Engineer: The site on this target, a DUF192 domain-containing protein from Actinomycetota, poses a mixed chemical problem. Its loops offer greasy phenylalanine and leucine side chains among polar backbone groups, with helix-borne arginines nearby. An 80-residue minibinder has to cover the first while accommodating the rest.

The target sequence is: MSSSESSGNWLVLEGRVLATLEIVTNRRDRRRGLLGRDRVEGAMLLQPAKSVHTFGMRFAIDVAHLDADGTVLRLTTMKPNRLGAFVLRSCSVIETEAGAFARWGVVEGDRLEIR

The starting binder is: MSEKQKELRDLIKELLKEFIKKIPSFTEESKKNLLKEADDPELSLEERINRFLSLVEIAEGEGLIEVEEYKKAYEKIINS

Structure prediction before any mutation:
């Protein structure tokens, strides 16, 4: 594999495909997250992650903290230039378009799958 | 709030302020805003701890070696 970024993955809830999912595991790319992008296409999974920030971002994003089983521990919409909460049990974070989790009907306690 | 909890809250506040200044990826505007928030007298001890732990996560992700010094200071305060 020539790239640390993954392609072809899907974010799923109860058998419904919600979005394409870019999986990010290396330290540099996790730090960047969606920084430098003009828009969000699909969703990005940062793994491992217990907190994120939006310093330098130009738009708001939706953030979900997941435990090891994919259960949503915390959902928030983050404005640019903010420090996110630390979530001790978080094993990964999903970043996506602001408002997307509400549109998809995702709530805290839901189990999200990566396929 | 007990006198001990007030003391811890104030110590964590000062630790937060020193740590914020050390994170190289933060712009001067971001540092100013974070420092203003850290001075909010209504922030609870739990909220200050949560902010400190978020800063540790960021600093570790950036490879900031000074993070260990702040983690040790934090442990000393919490275990006082």
């Amino acid at each position: 594999m020539s790239s640390s970024e993954s392609s072809g993955n899907w974010l799923v809830l109860e058998g419904r495909v919600l979005a394409t999912l870019e999986i990010v595991t290396n330290r540099r790319d996790r730090r960047r997250g969606l920084l430098g992008r003009d828009r969000v296409e699909g969703a990005m999974l940062l793994q491992p992650a217990k907190s994120v920030h939006t310093f330098g971002m130009r738009f708001a994003i939706d953030v979900a903290h997941l435990d090891a089983d994919g259960t949503v521990l915390r959902l928030t919409t983050m404005k640019p230039n903010r420090l996110g909460a630390f979530v001790l049990r978080s094993c990964s974070v999903i970043e996506t378009e602001a408002g997307a989790f509400a549109r998809w009907g995702v709530v805290e306690g839901d189990r999200l799958e990566i396929r | 709030m007990s006198e001990k909890q007030k003391e811890l809250r104030d110590l964590i506040k000062e630790l937060l302020k020193e740590f914020i200044k050390k994170i190289p990826s933060f712009t001067e505007e971001s540092k100013k805003n974070l420092l203003k928030e850290a001075d909010d007298p209504e922030l609870s001890l739990e909220e200050r701890i949560n902010r400190f732990l978020s800063l540790v996560e960021i600093a570790e992700g950036e490879g900031l070696i000074e993070v260990e010094e702040y983690k040790k200071a934090y442990e000393k305060i919490i275990n006082s």

Analyst: All structures and binding outcomes here come from computation, not from measurement. Each candidate changes the binder and is compared with the parent sequence, the best design up to that point.

Engineer: Ser54, in binder helix 3, hydrogen-bonds to target Ser51 and the backbone of Gly84 and Phe86, and rests against Leu83. What does Ser54→Gly do?

Analyst: It ranks far worse, and the binder has no reliable placement. Glycine removes the hydroxyl that probably ties two target loops to this helix, and it also tends to destabilize helices.

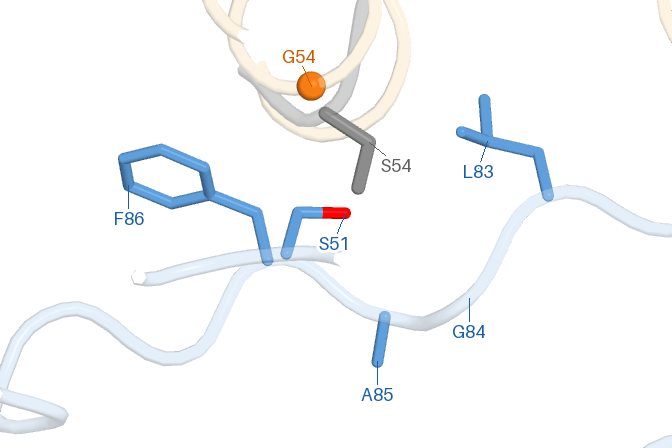
Ser54→Gly beside target Ser51, Leu83, Gly84 and Phe86, with the old side chain gray, the new one orange and target residues blue. These views use one predicted model apiece and draw its polar contacts as dashes; only those that persist from model to model count as bonds in the text.

Engineer: Ile58, a turn further along, lies against target His53 and Leu83. How does Ile58→Val compare?

Analyst: The ranking is about the same, so the parent sequence stays. Valine, one carbon smaller, keeps His53 and lets go of Leu83, a contact that seems dispensable from this position.

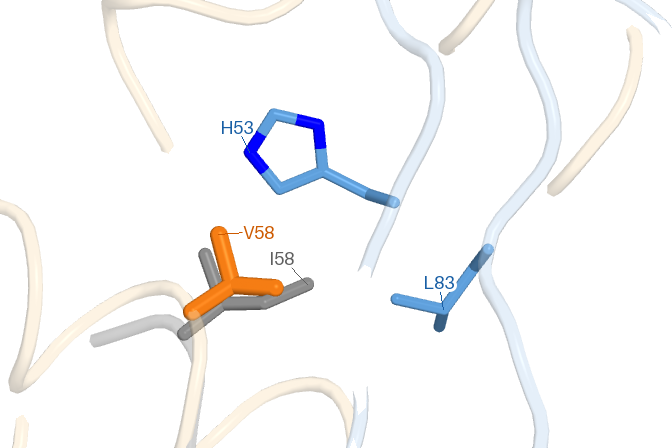
Ile58→Val with target His53 and Leu83.

Engineer: Leu55 in helix 3 also touches target Leu83. What about Leu55→Tyr?

Analyst: That candidate is predicted to bind far more weakly, with no dependable docking. A broad ring with a hydroxyl may not fit where two leucines meet.

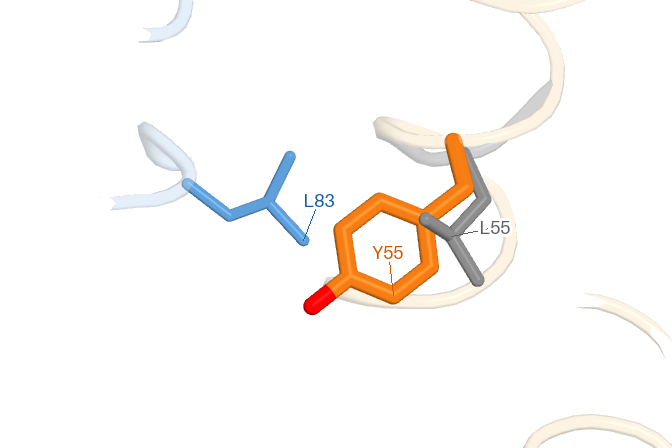
Leu55→Tyr near target Leu83, with the variant laid onto the earlier design's pose.

Engineer: Back at Ser54, with its hydrogen bonds to target Ser51, Gly84 and Phe86, how does Ser54→Val fare?

Analyst: It ranks worse, and its position on the target is uncertain. Valine supplies bulk that glycine lacks, but neither has a hydroxyl, which suggests that serine's hydrogen bonding matters.

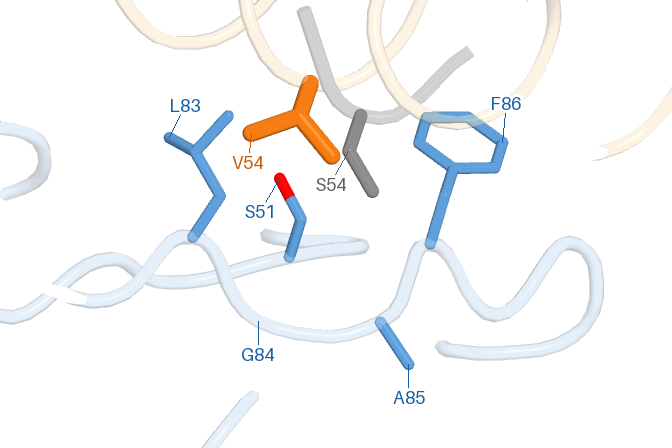
Ser54→Val with target Ser51, Leu83, Gly84 and Phe86.

Engineer: And Leu55→Lys, at that leucine pairing with target Leu83?

Analyst: Predicted binding is far weaker, and no convincing arrangement emerges. Lysine would bring a charge to a greasy contact. Together with the tyrosine result, that suggests a need for a nonpolar side chain of modest size.

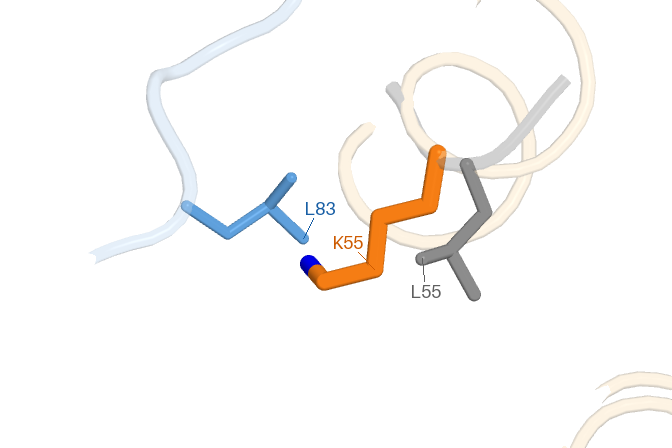
Leu55→Lys near target Leu83, with the variant superimposed on the earlier design's pose.

Engineer: Phe26, in a binder loop, sits against target Phe55. What comes of Phe26→Ile?

Analyst: It ranks far better and becomes the parent sequence. Isoleucine still meets Phe55, while binder Thr27 now touches that ring and hydrogen-bonds to target Asn81, and binder Glu29 reaches Asn81 too. The smaller side chain plausibly lets this whole stretch settle closer.

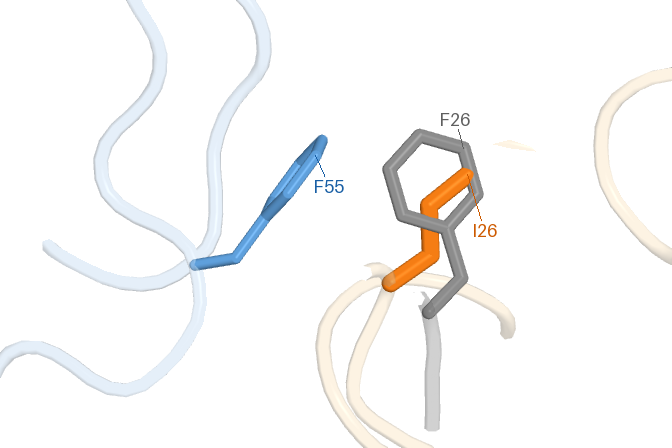
Phe26→Ile against target Phe55.

Engineer: Gly61 in helix 3 makes a backbone hydrogen bond to target Arg31. Does Gly61→Glu alter anything?

Analyst: The ranking hardly moves, and the change is left out. Glutamate forms a salt bridge with target Arg30, but such a pair may only repay the cost of taking water away from both charges.

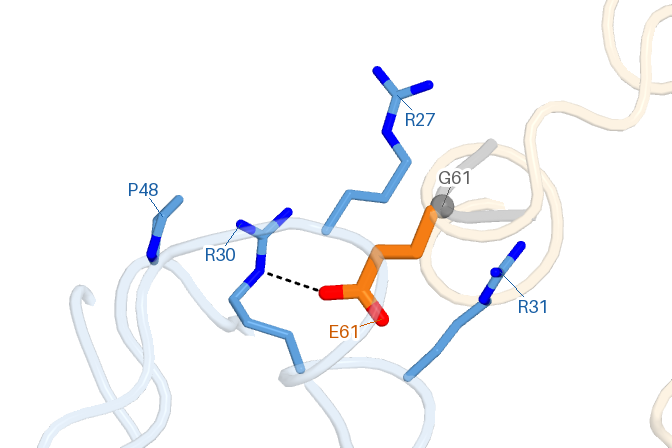
Gly61→Glu with target Arg27, Arg30 and Arg31.

Engineer: Glu57 in helix 3 leans on target Lys50 and hydrogen-bonds to the backbone of Lys50 and Ser51. What happens with Glu57→Lys?

Analyst: It ranks level with the parent sequence, which stands. Lysine gives up those hydrogen bonds and lies along target Lys50 and Phe86, while several other contacts shift. Apparently the negative charge is not essential.

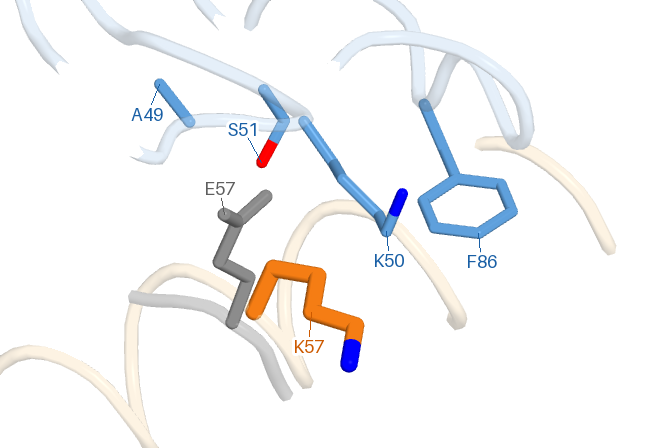
Glu57→Lys with target Ala49, Lys50, Ser51 and Phe86.

Engineer: Glu29 in helix 2 touches target Asn81. How does Glu29→Ala do?

Analyst: Predicted binding is essentially unchanged, so glutamate stays. Alanine still reaches Asn81, suggesting that the outer part of the side chain adds little.

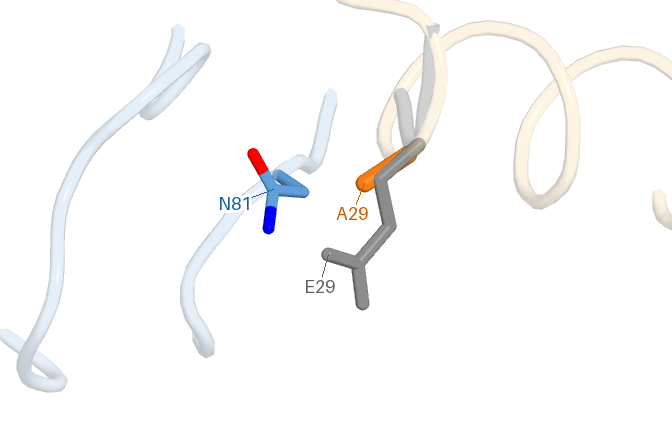
Glu29→Ala beside target Asn81.

Engineer: Glu62 in helix 3 rests on target Arg31. What about Glu62→Val?

Analyst: This one ranks worse. Valine still touches Arg31, so the contacts alone don't explain it. Losing a negative charge near the arginines could matter, as could valine's poorer fit to a helix.

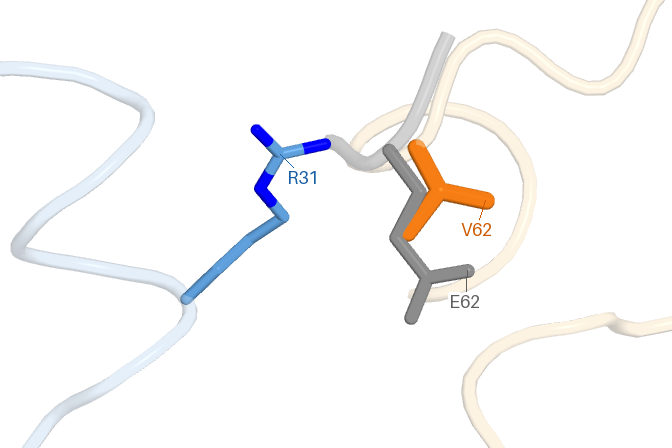
Glu62→Val against target Arg31.

Engineer: Next is Asn33→Glu + Asn50→Glu + Glu57→Ser + Gly61→Glu. Binder Asn33, in helix 2, hydrogen-bonds to the backbone of target Asn81, and Asn50, in helix 3, to that of Phe86, which it also touches. Glu57 bonds to the backbone of target Lys50 and Ser51, and Gly61 to Arg31. What is the result?

Analyst: The combination is predicted to bind far more weakly. Glu33, Glu50 and Glu61 form salt bridges with target Arg82, Arg74 and Arg30 respectively, and Ser57 touches Phe86. However, the backbone bonds from positions 33, 50 and 57 disappear, as do both contacts of binder Thr27. Charge pairs may be poor substitutes for these, though no single change can be blamed.

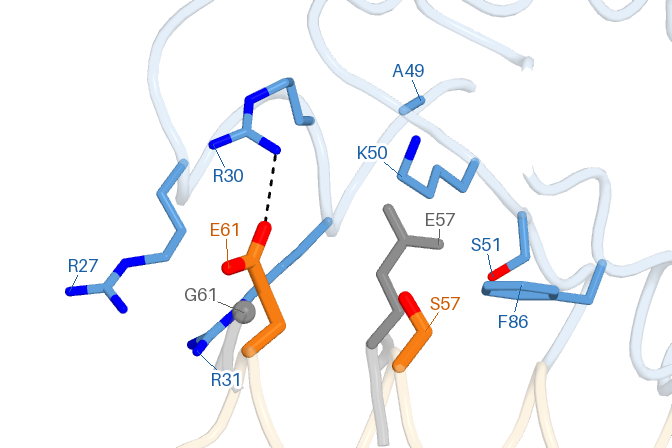
Glu57→Ser + Gly61→Glu with target Arg27, Arg30, Arg31, Lys50, Ser51 and Phe86.

Engineer: In the current parent sequence, Ile58 touches target His53, Phe55 and Leu83. How does Ile58→Val fare here?

Analyst: It ranks better and is carried forward. Valine keeps only Phe55, so added contact is not the explanation. The same change is neutral alongside Phe26, so perhaps the fit adopted with Ile26 favors less bulk here.

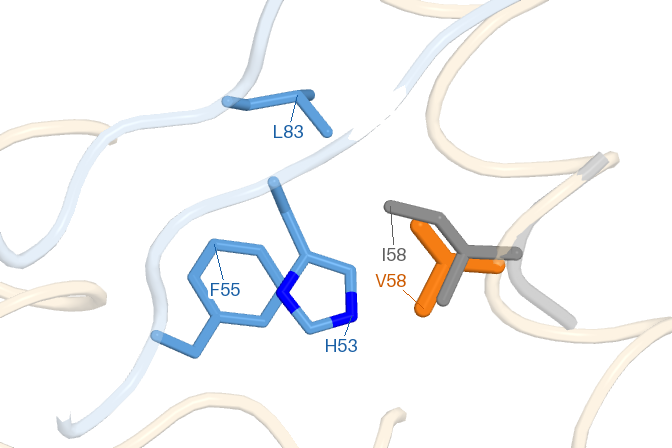
Ile58→Val with target His53, Phe55 and Leu83.

Engineer: Thr27, in the binder loop, touches target Phe55 and hydrogen-bonds to Asn81. What does Thr27→Leu give?

Analyst: A far worse ranking. Leucine makes no lasting contact with the target, and binder Glu57 loses its hold on target Lys50 and Ser51, touching Phe86 instead. Threonine's small size and hydroxyl probably help seat the loop, with effects across the interface.

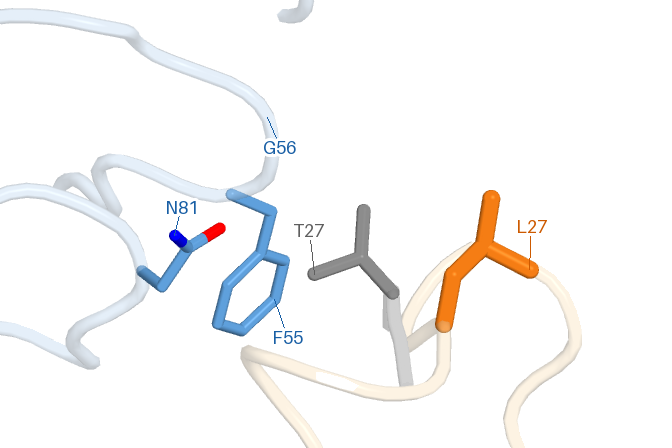
Thr27→Leu with target Phe55, Gly56 and Asn81.

Engineer: Glu57 has its hydrogen bonds to target Lys50 and Ser51 in the parent sequence. What follows from Glu57→Ala?

Analyst: It ranks about the same and is not kept. Alanine only grazes Ser51, so, as with lysine, those bonds seem to bring little net benefit.

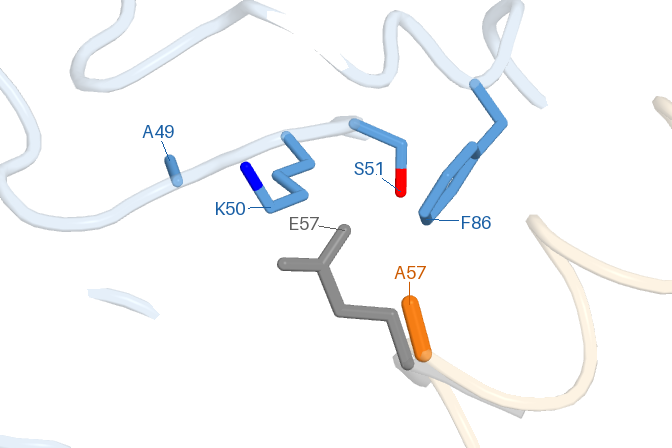
Glu57→Ala with target Ala49, Lys50, Ser51 and Phe86.

Engineer: Leu53 in helix 3 lies on target Phe86. And Leu53→Trp?

Analyst: There is no real difference in predicted binding, and leucine remains. Tryptophan meets the same ring and finds no further partner, so its extra surface probably goes unused.

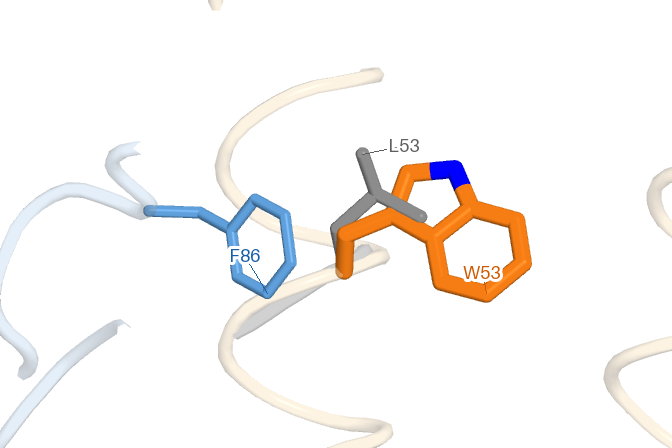
Leu53→Trp against target Phe86.

Engineer: Consider Lys31→Tyr + Lys36→Glu + Glu57→Tyr + Gly61→Glu. Both lysines are in binder helix 2, without a persistent target contact. Glu57 bonds to target Lys50 and Ser51, and Gly61 just brushes Arg27 and Arg31. How does this set do?

Analyst: It is predicted to bind more tightly, and all four changes enter the parent sequence. Tyr57 spreads over target Ala49, Lys50, Ser51 and Phe86 and hydrogen-bonds to the Lys50 backbone. Glu61 pairs with target Arg30 and makes a backbone bond to Arg31, while Tyr31 and Glu36 stay off the interface. Elsewhere, binder Arg51 gains a bond to the target Gly84 backbone, and Thr27 and Val58 leave Phe55. The tyrosine's broad coverage is a plausible contributor, as is a more negative binder facing a basic site, but neither effect is isolated.

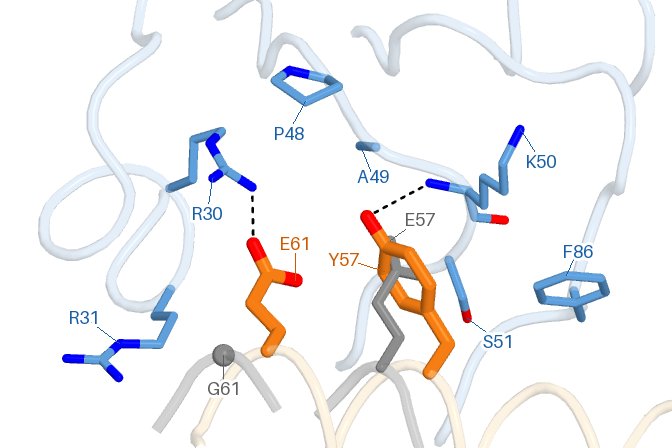
Glu57→Tyr + Gly61→Glu with target Arg30, Arg31, Ala49, Lys50, Ser51 and Phe86.

Engineer: Leu53 still touches target Phe86. What about Leu53→Lys?

Analyst: The two rank alike, so the parent sequence holds. Lysine also contacts Phe86, presumably through its carbon chain. Since leucine, tryptophan and lysine all serve, this position is probably partly exposed.

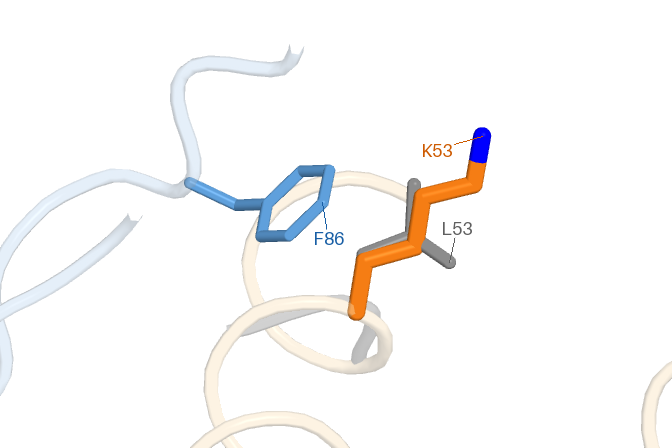
Leu53→Lys against target Phe86.

Engineer: Now take Ser25→Asn + Asn50→Tyr + Ser54→Val + Tyr57→Phe. Binder Ser25, in the loop, skims target His53, Phe55 and Gly56. Asn50 bonds to the Phe86 backbone, Ser54 to target Ser51 and Gly84, and Tyr57 covers Ala49 through Ser51 and Phe86. Where does that land?

Analyst: It ranks far worse, and the binder docks differently. Asn25 makes a backbone bond to target Asn81, Tyr50 touches Ser51 and Phe86, Val54 meets His53, Phe55 and Leu83, and Phe57 moves to Arg31. Removing three hydrogen-bonding groups from helix 3 may cost it its alignment. Ser54→Val is unfavorable alone in an earlier parent sequence, but its share here is unknown.

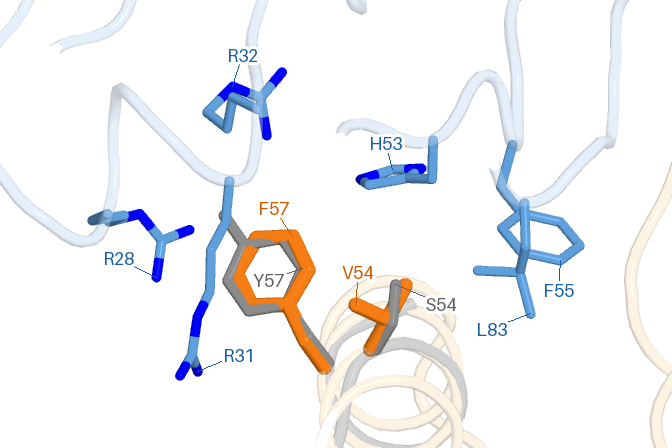
Tyr57→Phe + Ser54→Val with target Arg31, His53, Phe55 and Leu83, with the old binder laid onto the new pose.

Engineer: Glu29 now both touches target Asn81 and hydrogen-bonds to it. What does Glu29→Lys do?

Analyst: Predicted binding stays about where it is, and the change is not adopted. Lysine keeps the contact without the bond. As with alanine, the position seems indifferent to charge.

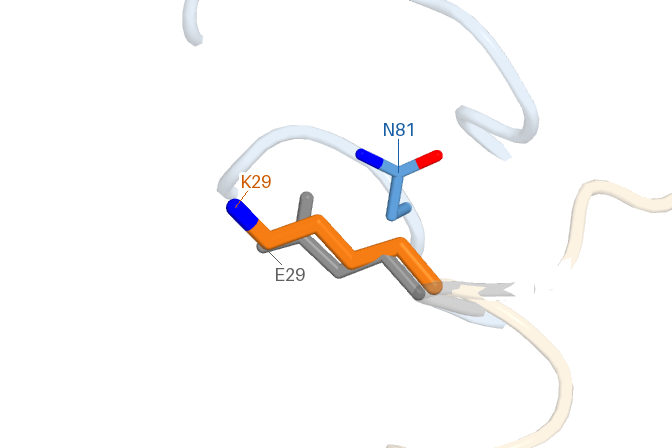
Glu29→Lys beside target Asn81.

Engineer: Which design is best overall?

Analyst: The one carrying Phe26→Ile + Lys31→Tyr + Lys36→Glu + Glu57→Tyr + Ile58→Val + Gly61→Glu. It ranks far better than the start, and its interface is predicted with confidence.

Its sequence is: MSEKQKELRDLIKELLKEFIKKIPSITEESYKNLLEEADDPELSLEERINRFLSLVYVAEEEGLIEVEEYKKAYEKIINS

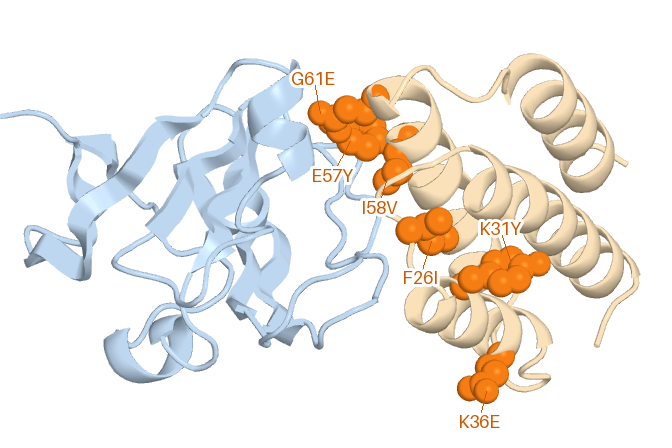
The final complex, with the target pale blue, the binder pale orange and side chains that differ from the start as orange spheres.

Engineer: So what does this target want from a binder?

Analyst: The predictions favor moderately sized aliphatic side chains on its greasy patch: Ile26 against target Phe55, Leu55 against Leu83, and, once Ile26 is present, Val58 near His53. Binder Leu34 also covers Phe55 and Leu83, though it is never varied. Small hydroxyl residues supply the polar anchors, Thr27 to target Asn81 and Ser54 to Ser51 and the Gly84 backbone. Glu62 is preferred to valine beside target Arg31.

Tyr57 and Glu61 are supported only as part of a group, as is keeping Asn33 and Asn50 for their bonds to the target backbone. Positions 29 and 53 accept varied chemistry. The predictions argue against tyrosine or lysine at 55, against removing the hydroxyl at 27 or 54, and against counting on extra salt bridges to make up for a disturbed fit along the target's loops.